# Designing a minibinder against a DUF1844 domain-containing protein

The target is a bacterial DUF1844 domain-containing protein.

Target sequence: MKKDSRPFDSAQGRPEAGDPRPKEPKLPPVDFTTFILSLASSVQVHLGLIANPATGKPEKNLELAKQTIDLLGLMEEKTKGNLTSDEGQILQHILHDLRIQFVEAKQ

Starting binder sequence: SEEEKRQELLRKLERQYRKLSIQESLAGFYIEVLEKMVKDSGDDDDKEGLENMIAFFKEQRENAIKEKEIEKKLIEEVKN

Co-folded model of the target and the binder:
């Protein structure tokens, strides 16, 4: 169990004091593949290739892009031998192409 | 010189075109992966979250395609 929601008010306060509407977009199920796709999309936001969803504007942050790519590489190493063949191939494909995009963005 | 400036502009446009091509290809790959996950889901599974991701990446792919067409036209203009 995560100490979840935030240690400062999670267990006793309302975790969502903002909008109680049930209209929030449905999130994907917890899955390794959707998790790495979310991180890959975040790299592309930091490369300025996809608009930042929170601001609607491109925002380049090459340091965060590199950090997130390096995180994906660490995950590949730490999960070696524990991924399905499909998961491993998807992660490898993503890392290869994101690294190319990073090199192109630095030019 | 004018020719050097023209060649520098052309290189920048062609580099942008390549970046957009990779973005389009990656978005297509994300969509393919997610659509397979939807296909493999059971009839009782809640697919809405996956379909929201698919819609998002389809929009990103369309944006990349539109931007590639703009870059292609600019490249043609600079070459003329």
């Amino acid at each position: 169990m995560k100490k979840d929601s935030r240690p400062f008010d999670s267990a006793q306060g309302r975790p969502e004091a903002g909008d109680p509407r049930p209209k929030e977009p449905k999130l994907p199920p917890v899955d390794f593949t959707t998790f790495i796709l979310s991180l890959a999309s975040s790299v592309q936001v930091h490369l300025g290739l996809i608009a930042n969803p929170a601001t609607g504007k491109p925002e380049k942050n090459l340091e965060l892009a590199k950090q997130t790519i390096d995180l994906l590489g660490l995950m590949e190493e730490k999960t070696k031998g524990n991924l399905t063949s499909d998961e491993g191939q998807i992660l490898q494909h993503i890392l290869h192409d994101l690294r190319i995009q990073f090199v192109e963005a630095k030019q | 010189s004018e020719e050097e400036k023209r060649q520098e502009l052309l290189r920048k446009l062609e580099r942008q075109y390549r970046k957009l091509s990779i973005q389009e290809s990656l978005a297509g790959f994300y969509i393919e992966v997610l659509e397979k996950m939807v296909k493999d889901s059971g009839d009782d599974d809640d697919k809405e979250g996956l379909e929201n991701m698919i819609a998002f990446f389809k929009e990103q792919r369309e944006n990349a395609i539109k931007e590639k067409e703009i870059e292609k036209k600019l490249i043609e203009e600079v070459k003329n």

Every structure and binding outcome here is a computed prediction, and none is measured.

## Step 1

Were the binder to carry L34I and F57M, how would it fare against the starting design, our first template?

Likely far worse. In the template, L34 on the binder's first helix rests against target L37, and F57 on its second helix lies over target S41. The variant cannot be placed on the target with confidence. Both mutations stay hydrophobic, so shape may matter here, but their effects cannot be separated. The template stays.

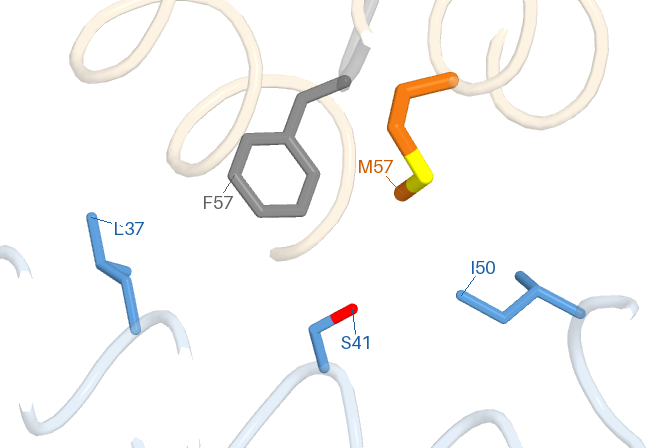
F57M near target L37, S41 and I50, with the old side chain gray, the new one orange and target residues blue. Dashes in these pictures mark polar contacts in a single prediction; the text follows the consensus of the predictions, so the two can differ.

## Step 2

Do F29L and M37K weaken or strengthen the binder's grip?

They are predicted to strengthen it, and this variant becomes the template. On the first helix, L29 keeps the phenylalanine's contacts with target I90 and H93 and adds I94. M37 lay against target D31, T33 and T34, whereas K37 forms a salt bridge with D31. Better hydrophobic fit and a matched charge could both help, even as the second helix loses contacts with target K26 and P29.

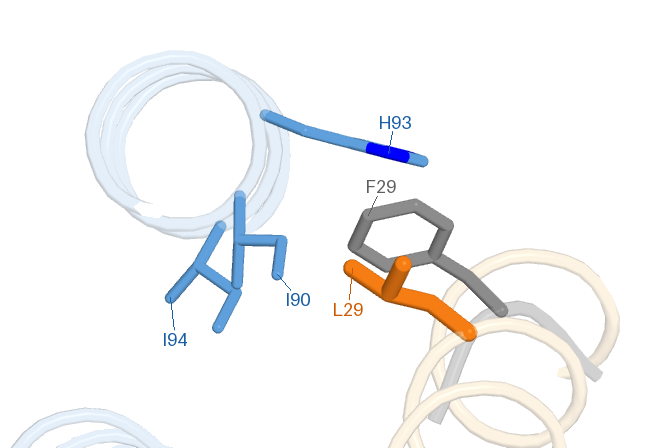
F29L beside target I90, H93 and I94.

## Step 3

Assuming a variant with R15M, L29F, E48D and F57N were built, would it beat the template?

Probably not; it is predicted to fall short, and the template stands. M15 still touches target Q107 but lacks the arginine's hydrogen bond. The small, polar N57 gives up contact with target S41. F29 reaches the same target residues as the leucine, and position 48 has no lasting contact either way. The losses at 15 and 57 are plausible causes, though neither is isolated.

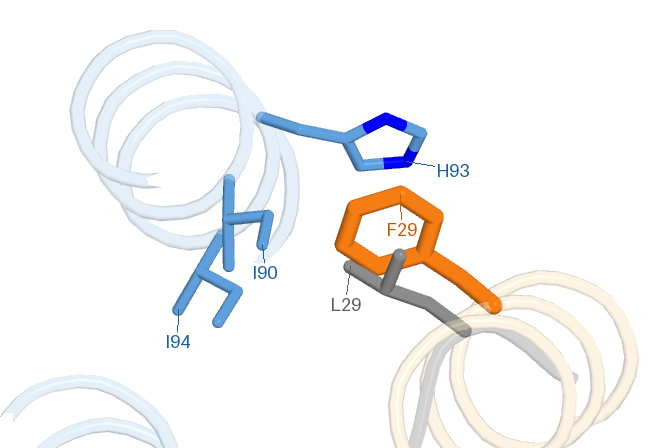
L29F with target I90, H93 and I94.

## Step 4

With L29A and V33A, how would the binder compare with the template?

It is predicted to bind less well, so neither mutation is kept. Binder L29 covers target I90, H93 and I94, and V33, a helical turn away, meets target T33 and L37. The alanines only graze I90, H93 and T33. This largely hydrophobic surface seems to need longer side chains, and new contacts from binder K36 and K37 do not make up the difference.

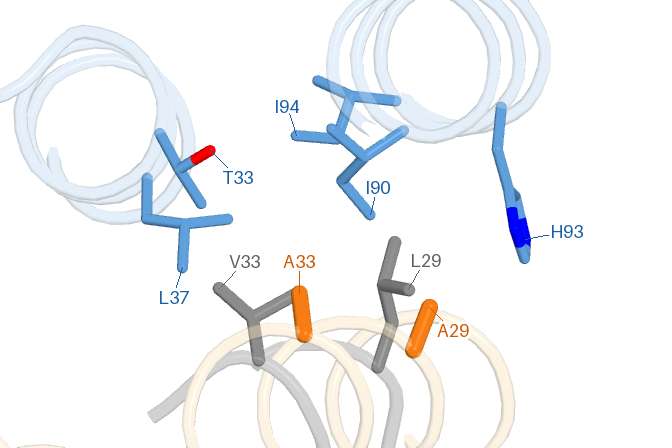
L29A and V33A facing target T33, L37, I90, H93 and I94.

## Step 5

Do Q16D, K19M and L74K loosen or tighten the binder's hold?

The prediction is a tighter hold, making this the new template. K19 on the first helix touched only target E104. M19 also reaches target L49 and A105, and its backbone hydrogen-bonds to Q101. A flexible, uncharged chain plausibly suits this partly hydrophobic site. Positions 16 and 74 make no persistent target contact before or after, so M19 is the likeliest contributor, although it is not tested alone.

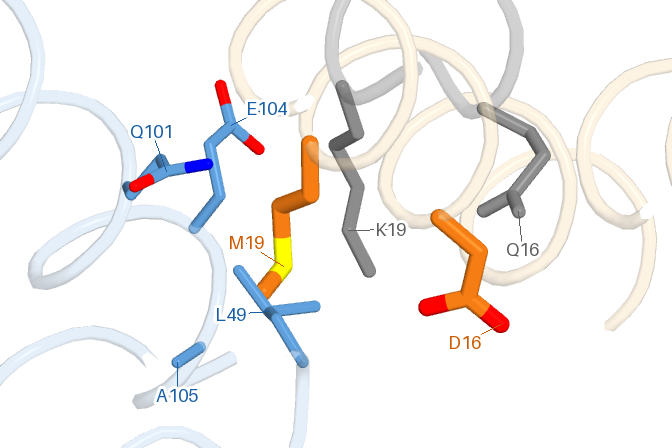
K19M and Q16D, shown with target L49, Q101, E104 and A105.

## Step 6

If Q23A and E48R were introduced, would the binder outperform the template?

Most likely, yes, and the variant takes over as template. On the first helix, A23 gives up the glutamine's hydrogen bond to target Q44 and only brushes Q44 and Q101. On the second, R48 has less contact with target K26 than the glutamate did. Binder D46 gains a contact with target P29, but overall the contacts do not explain the predicted improvement.

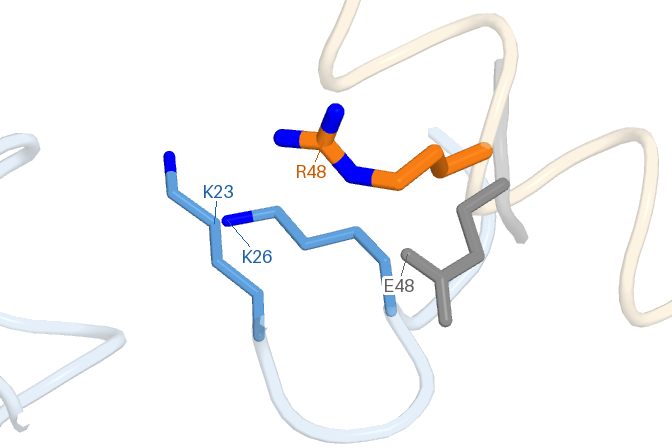
E48R near target K23 and K26.

## Step 7

Were the binder to carry L29M and Y30H, how would it fare?

Likely much worse than the template, which remains. Binder Y30 spans target L37 and I94, linking hydrophobic residues on separate helices. The smaller, more polar H30 touches L37 and hydrogen-bonds to its backbone but misses I94. M29 extends from target H93 to L37 and I94, yet the binder moves, and its L26 loses target I94 and D97. The tyrosine may help hold the binder in register.

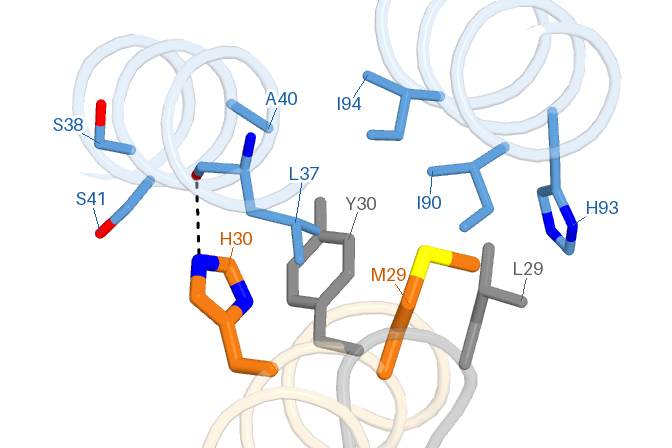
Y30H and L29M among target L37, S38, A40, S41, I90, H93 and I94.

## Step 8

Do R18K and Y30L weaken or strengthen the grip?

They are predicted to weaken it greatly, so the template is unchanged. On the first helix, R18 forms a salt bridge with target E104 while Y30 covers target L37 and I94. The variant has no reliable bound arrangement. Lysine keeps the charge and leucine is hydrophobic, so the arginine's broad hydrogen-bonding group or the tyrosine's reach may be what is missing.

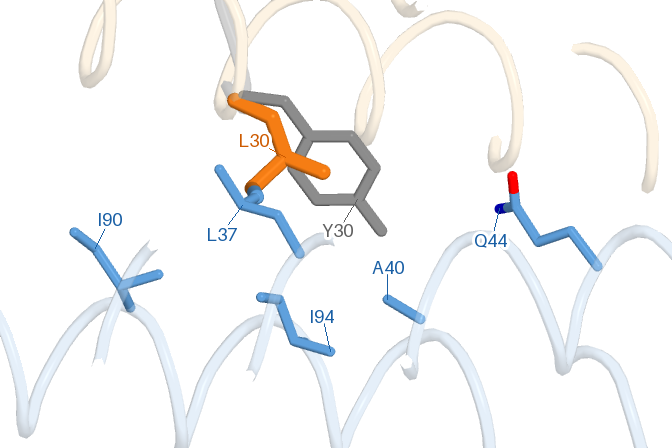
Y30L with target L37, A40, Q44, I90 and I94.

## Step 9

Assuming the R18A, D45E and R48W variant were built, would it beat the template?

Probably not; it is expected to fall far short and is set aside. A18 cannot replace the arginine's salt bridge to target E104, and the binder settles differently. On the second helix, E45 skims target K26 just as the aspartate did, while W48 leans on it more fully than the arginine. The missing charge pair is the most visible explanation.

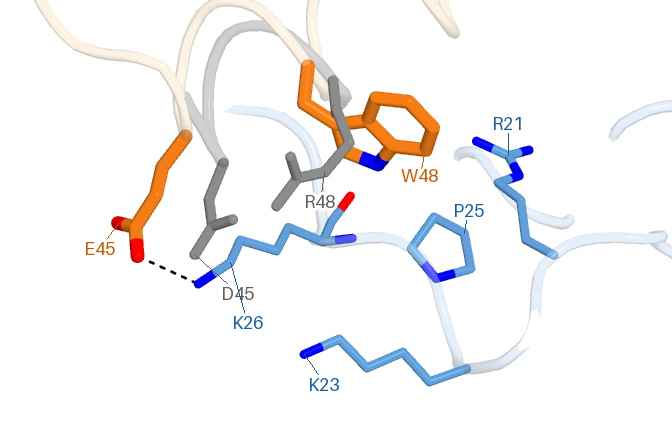
R48W and D45E near target R21, K23, P25 and K26.

## Step 10

Carrying L26R and N52L, how would the binder do against the template?

Likely far worse, and both mutations are dropped. Binder L26 sits against target I94 and D97, while N52 on the second helix touches target P25 and hydrogen-bonds to the backbone of K26. No trustworthy complex emerges for the variant. Arginine may put a charge where hydrophobic contact is needed, and a leucine side chain cannot supply the asparagine's hydrogen bond.

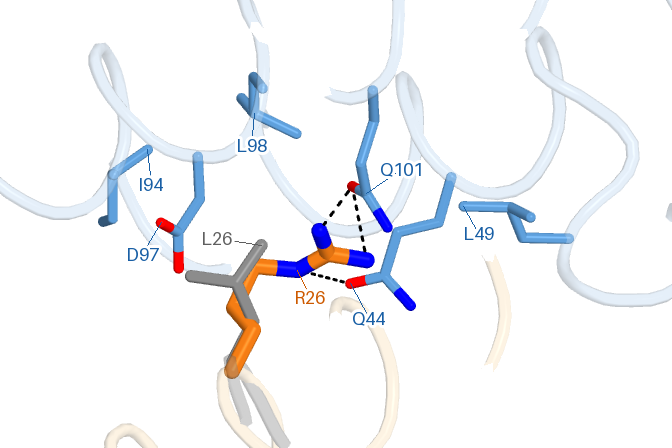
L26R amid target Q44, L49, I94, D97, L98 and Q101.

## Step 11

Do M19D, L20F, L34V and D45E make the grip weaker or stronger?

Much weaker, by prediction, so the template holds. D19 loses the methionine's contact with target A105 and brings a negative charge close to target E104, which probably repels it. The shorter V34 hardly reaches target L37. F20 makes fuller contact with target L49, and E45 still only grazes target K26. The changes at 19 and 34 could each be costly.

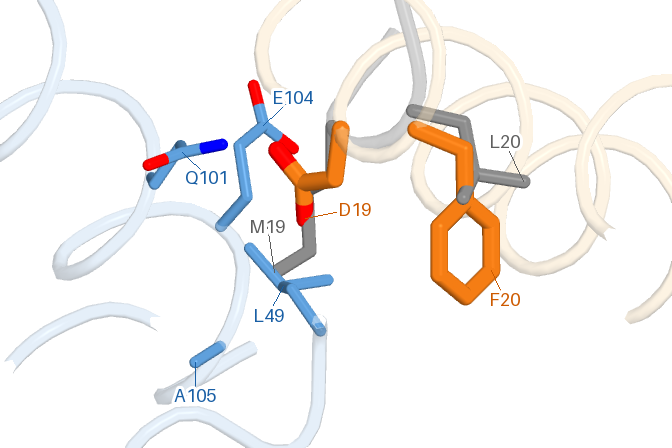
M19D and L20F with target L49, Q101, E104 and A105.

## Step 12

Would a binder built with Y30E and D45E outdo the template?

Probably not; it is predicted to trail by a wide margin and is discarded. E30 keeps target L37 and gains a hydrogen bond to S41, but loses I94. E45 loses even the faint contact with target K26. The binder is displaced, with its V33 leaving target I90 and its L34 leaving target L37. As with histidine, a new hydrogen bond appears to be a poor substitute for the tyrosine's span.

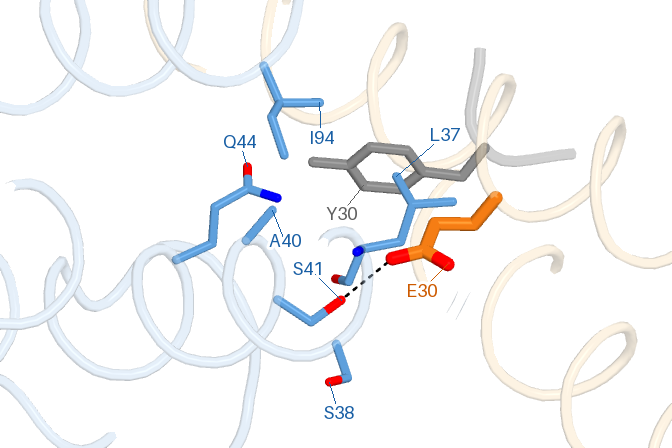
Y30E among target L37, S38, A40, S41, Q44 and I94.

## Step 13

Were the binder to carry R18T, I22Y and R48K, how would it compare?

Likely far worse than the template, which is retained. T18 loses the salt bridge to target E104, and K48 loses a marginal contact with target K26. Y22 keeps the isoleucine's contacts with target D97, I100 and Q101 and adds a backbone hydrogen bond to Q44. However, binder M19 loses its hydrogen bond to target Q101 and binder L26 leaves target I94. Both the lost charge and the larger ring may contribute.

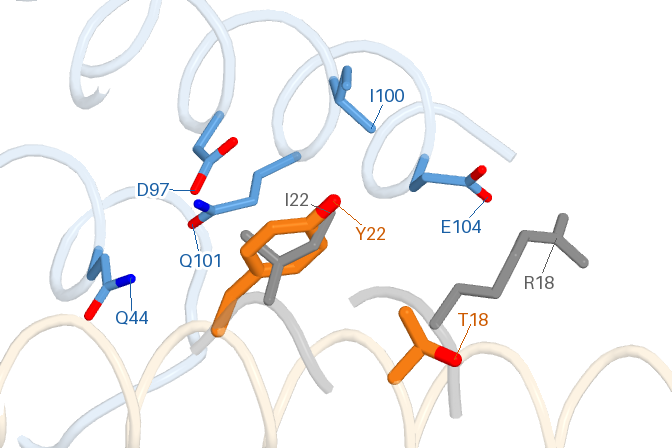
I22Y and R18T with target Q44, D97, I100, Q101 and E104.

## Step 14

Do M19W, L26D and Y30L loosen or tighten the hold?

They are predicted to loosen it sharply, and none is carried forward. The original residues line the binder's first helix: M19 at target L49, E104 and A105, L26 at I94 and D97, and Y30 at L37 and I94. The variant's placement is too uncertain to read. Tryptophan may be too bulky, aspartate could repel target D97, and leucine may lack the tyrosine's reach.

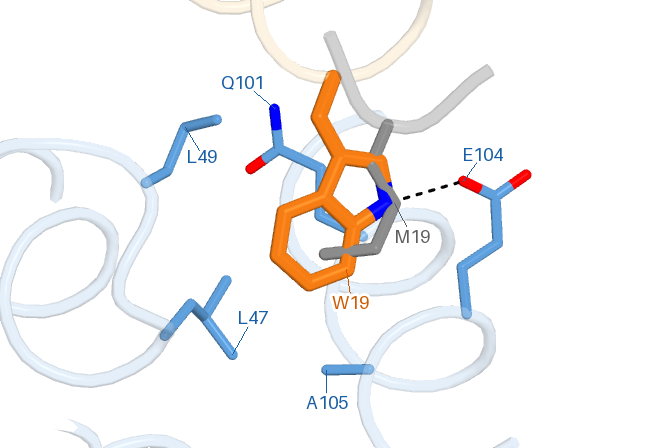
M19W beside target L47, L49, Q101, E104 and A105.

## Step 15

Assuming M19E, Q60A and A64N were made together, would they beat the template?

Probably not; predicted binding is weaker, and the template stays. E19 keeps target Q101 and E104 and hydrogen-bonds to the backbone of A105, but loses L49. On the second helix, A60 touches target I50 as the glutamine did, and N64 gains a hydrogen bond to the backbone of target L49. The binder also changes position. The result again suggests that an acid suits position 19 less well than methionine.

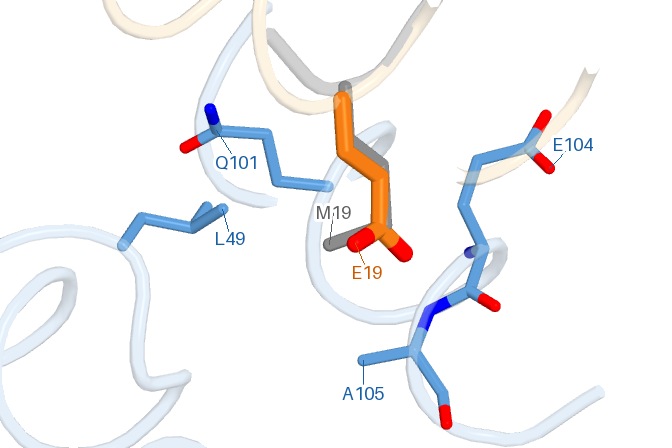
M19E with target L49, Q101, E104 and A105.

## Step 16

With K39A, G42S, R48E and Q60A, how would the binder fare against the template?

Likely better, and all four are kept. The restored E48 makes fuller contact with target K26, whose positive charge should suit it better than arginine. A60 retains target I50. Position 39 on the first helix and 42 in the loop have no stable target contact before or after. No single mutation earns the credit: the opposite change at 48 also accompanied a gain in step 6.

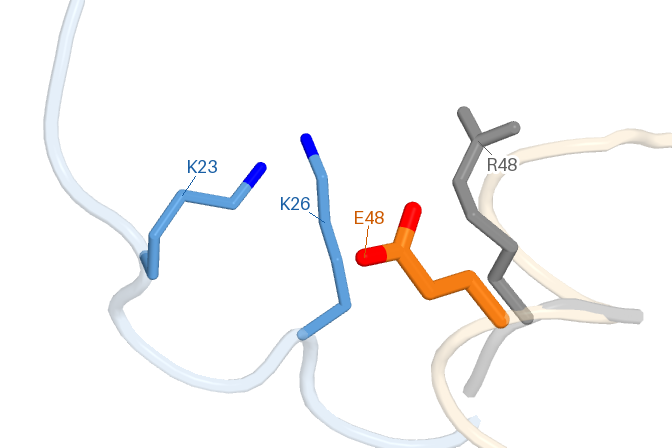
R48E near target K23 and K26.

## The resulting design

The step 16 variant is the best overall, with a confidently modelled interface and far better predicted binding than the start. It carries Q16D, K19M, Q23A, F29L, M37K, K39A, G42S, Q60A and L74K.

Final binder sequence: SEEEKRQELLRKLERDYRMLSIAESLAGLYIEVLEKKVADSSDDDDKEGLENMIAFFKEARENAIKEKEIEKKKIEEVKN

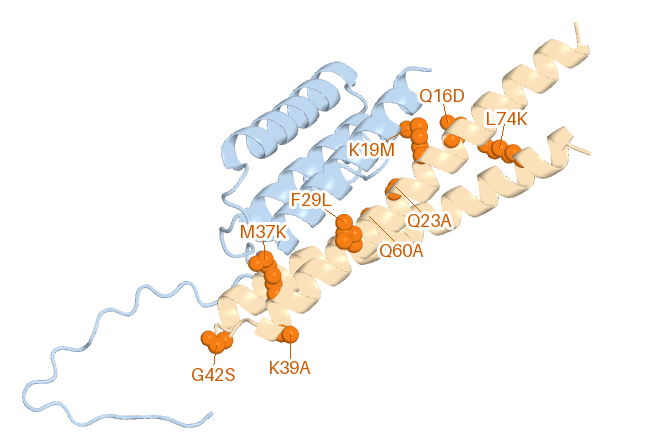
The whole final complex, with the target pale blue, the binder pale orange and side chains that differ from the start as orange spheres.

## What this target wants from a binder

The predictions favor a hydrophobic stripe along the binder's first helix. M19 meets target L49 and A105, I22 meets I100, L26 meets I94, L29 meets H93, V33 meets I90 and L34 meets L37. At its center, Y30 spans target L37, A40 and I94 and hydrogen-bonds to Q44.

Around the stripe they favor complementary charges: binder R18 with target E104, K36 with D86, K37 with D31, and D45 and E48 near K26. The second helix adds N52, hydrogen-bonded to the backbone of target K26, along with hydrophobic L50, M53, F56 and F57 against target P29, P28, I50 and S41 respectively.

The predictions argue against replacing binder R18 or Y30, even with similar residues. They also disfavor acids at 19, either charge at 26, paired alanines at 29 and 33, and replacements for L34, F57 or D45. Every step combines mutations, so each of these preferences is an inference about its position.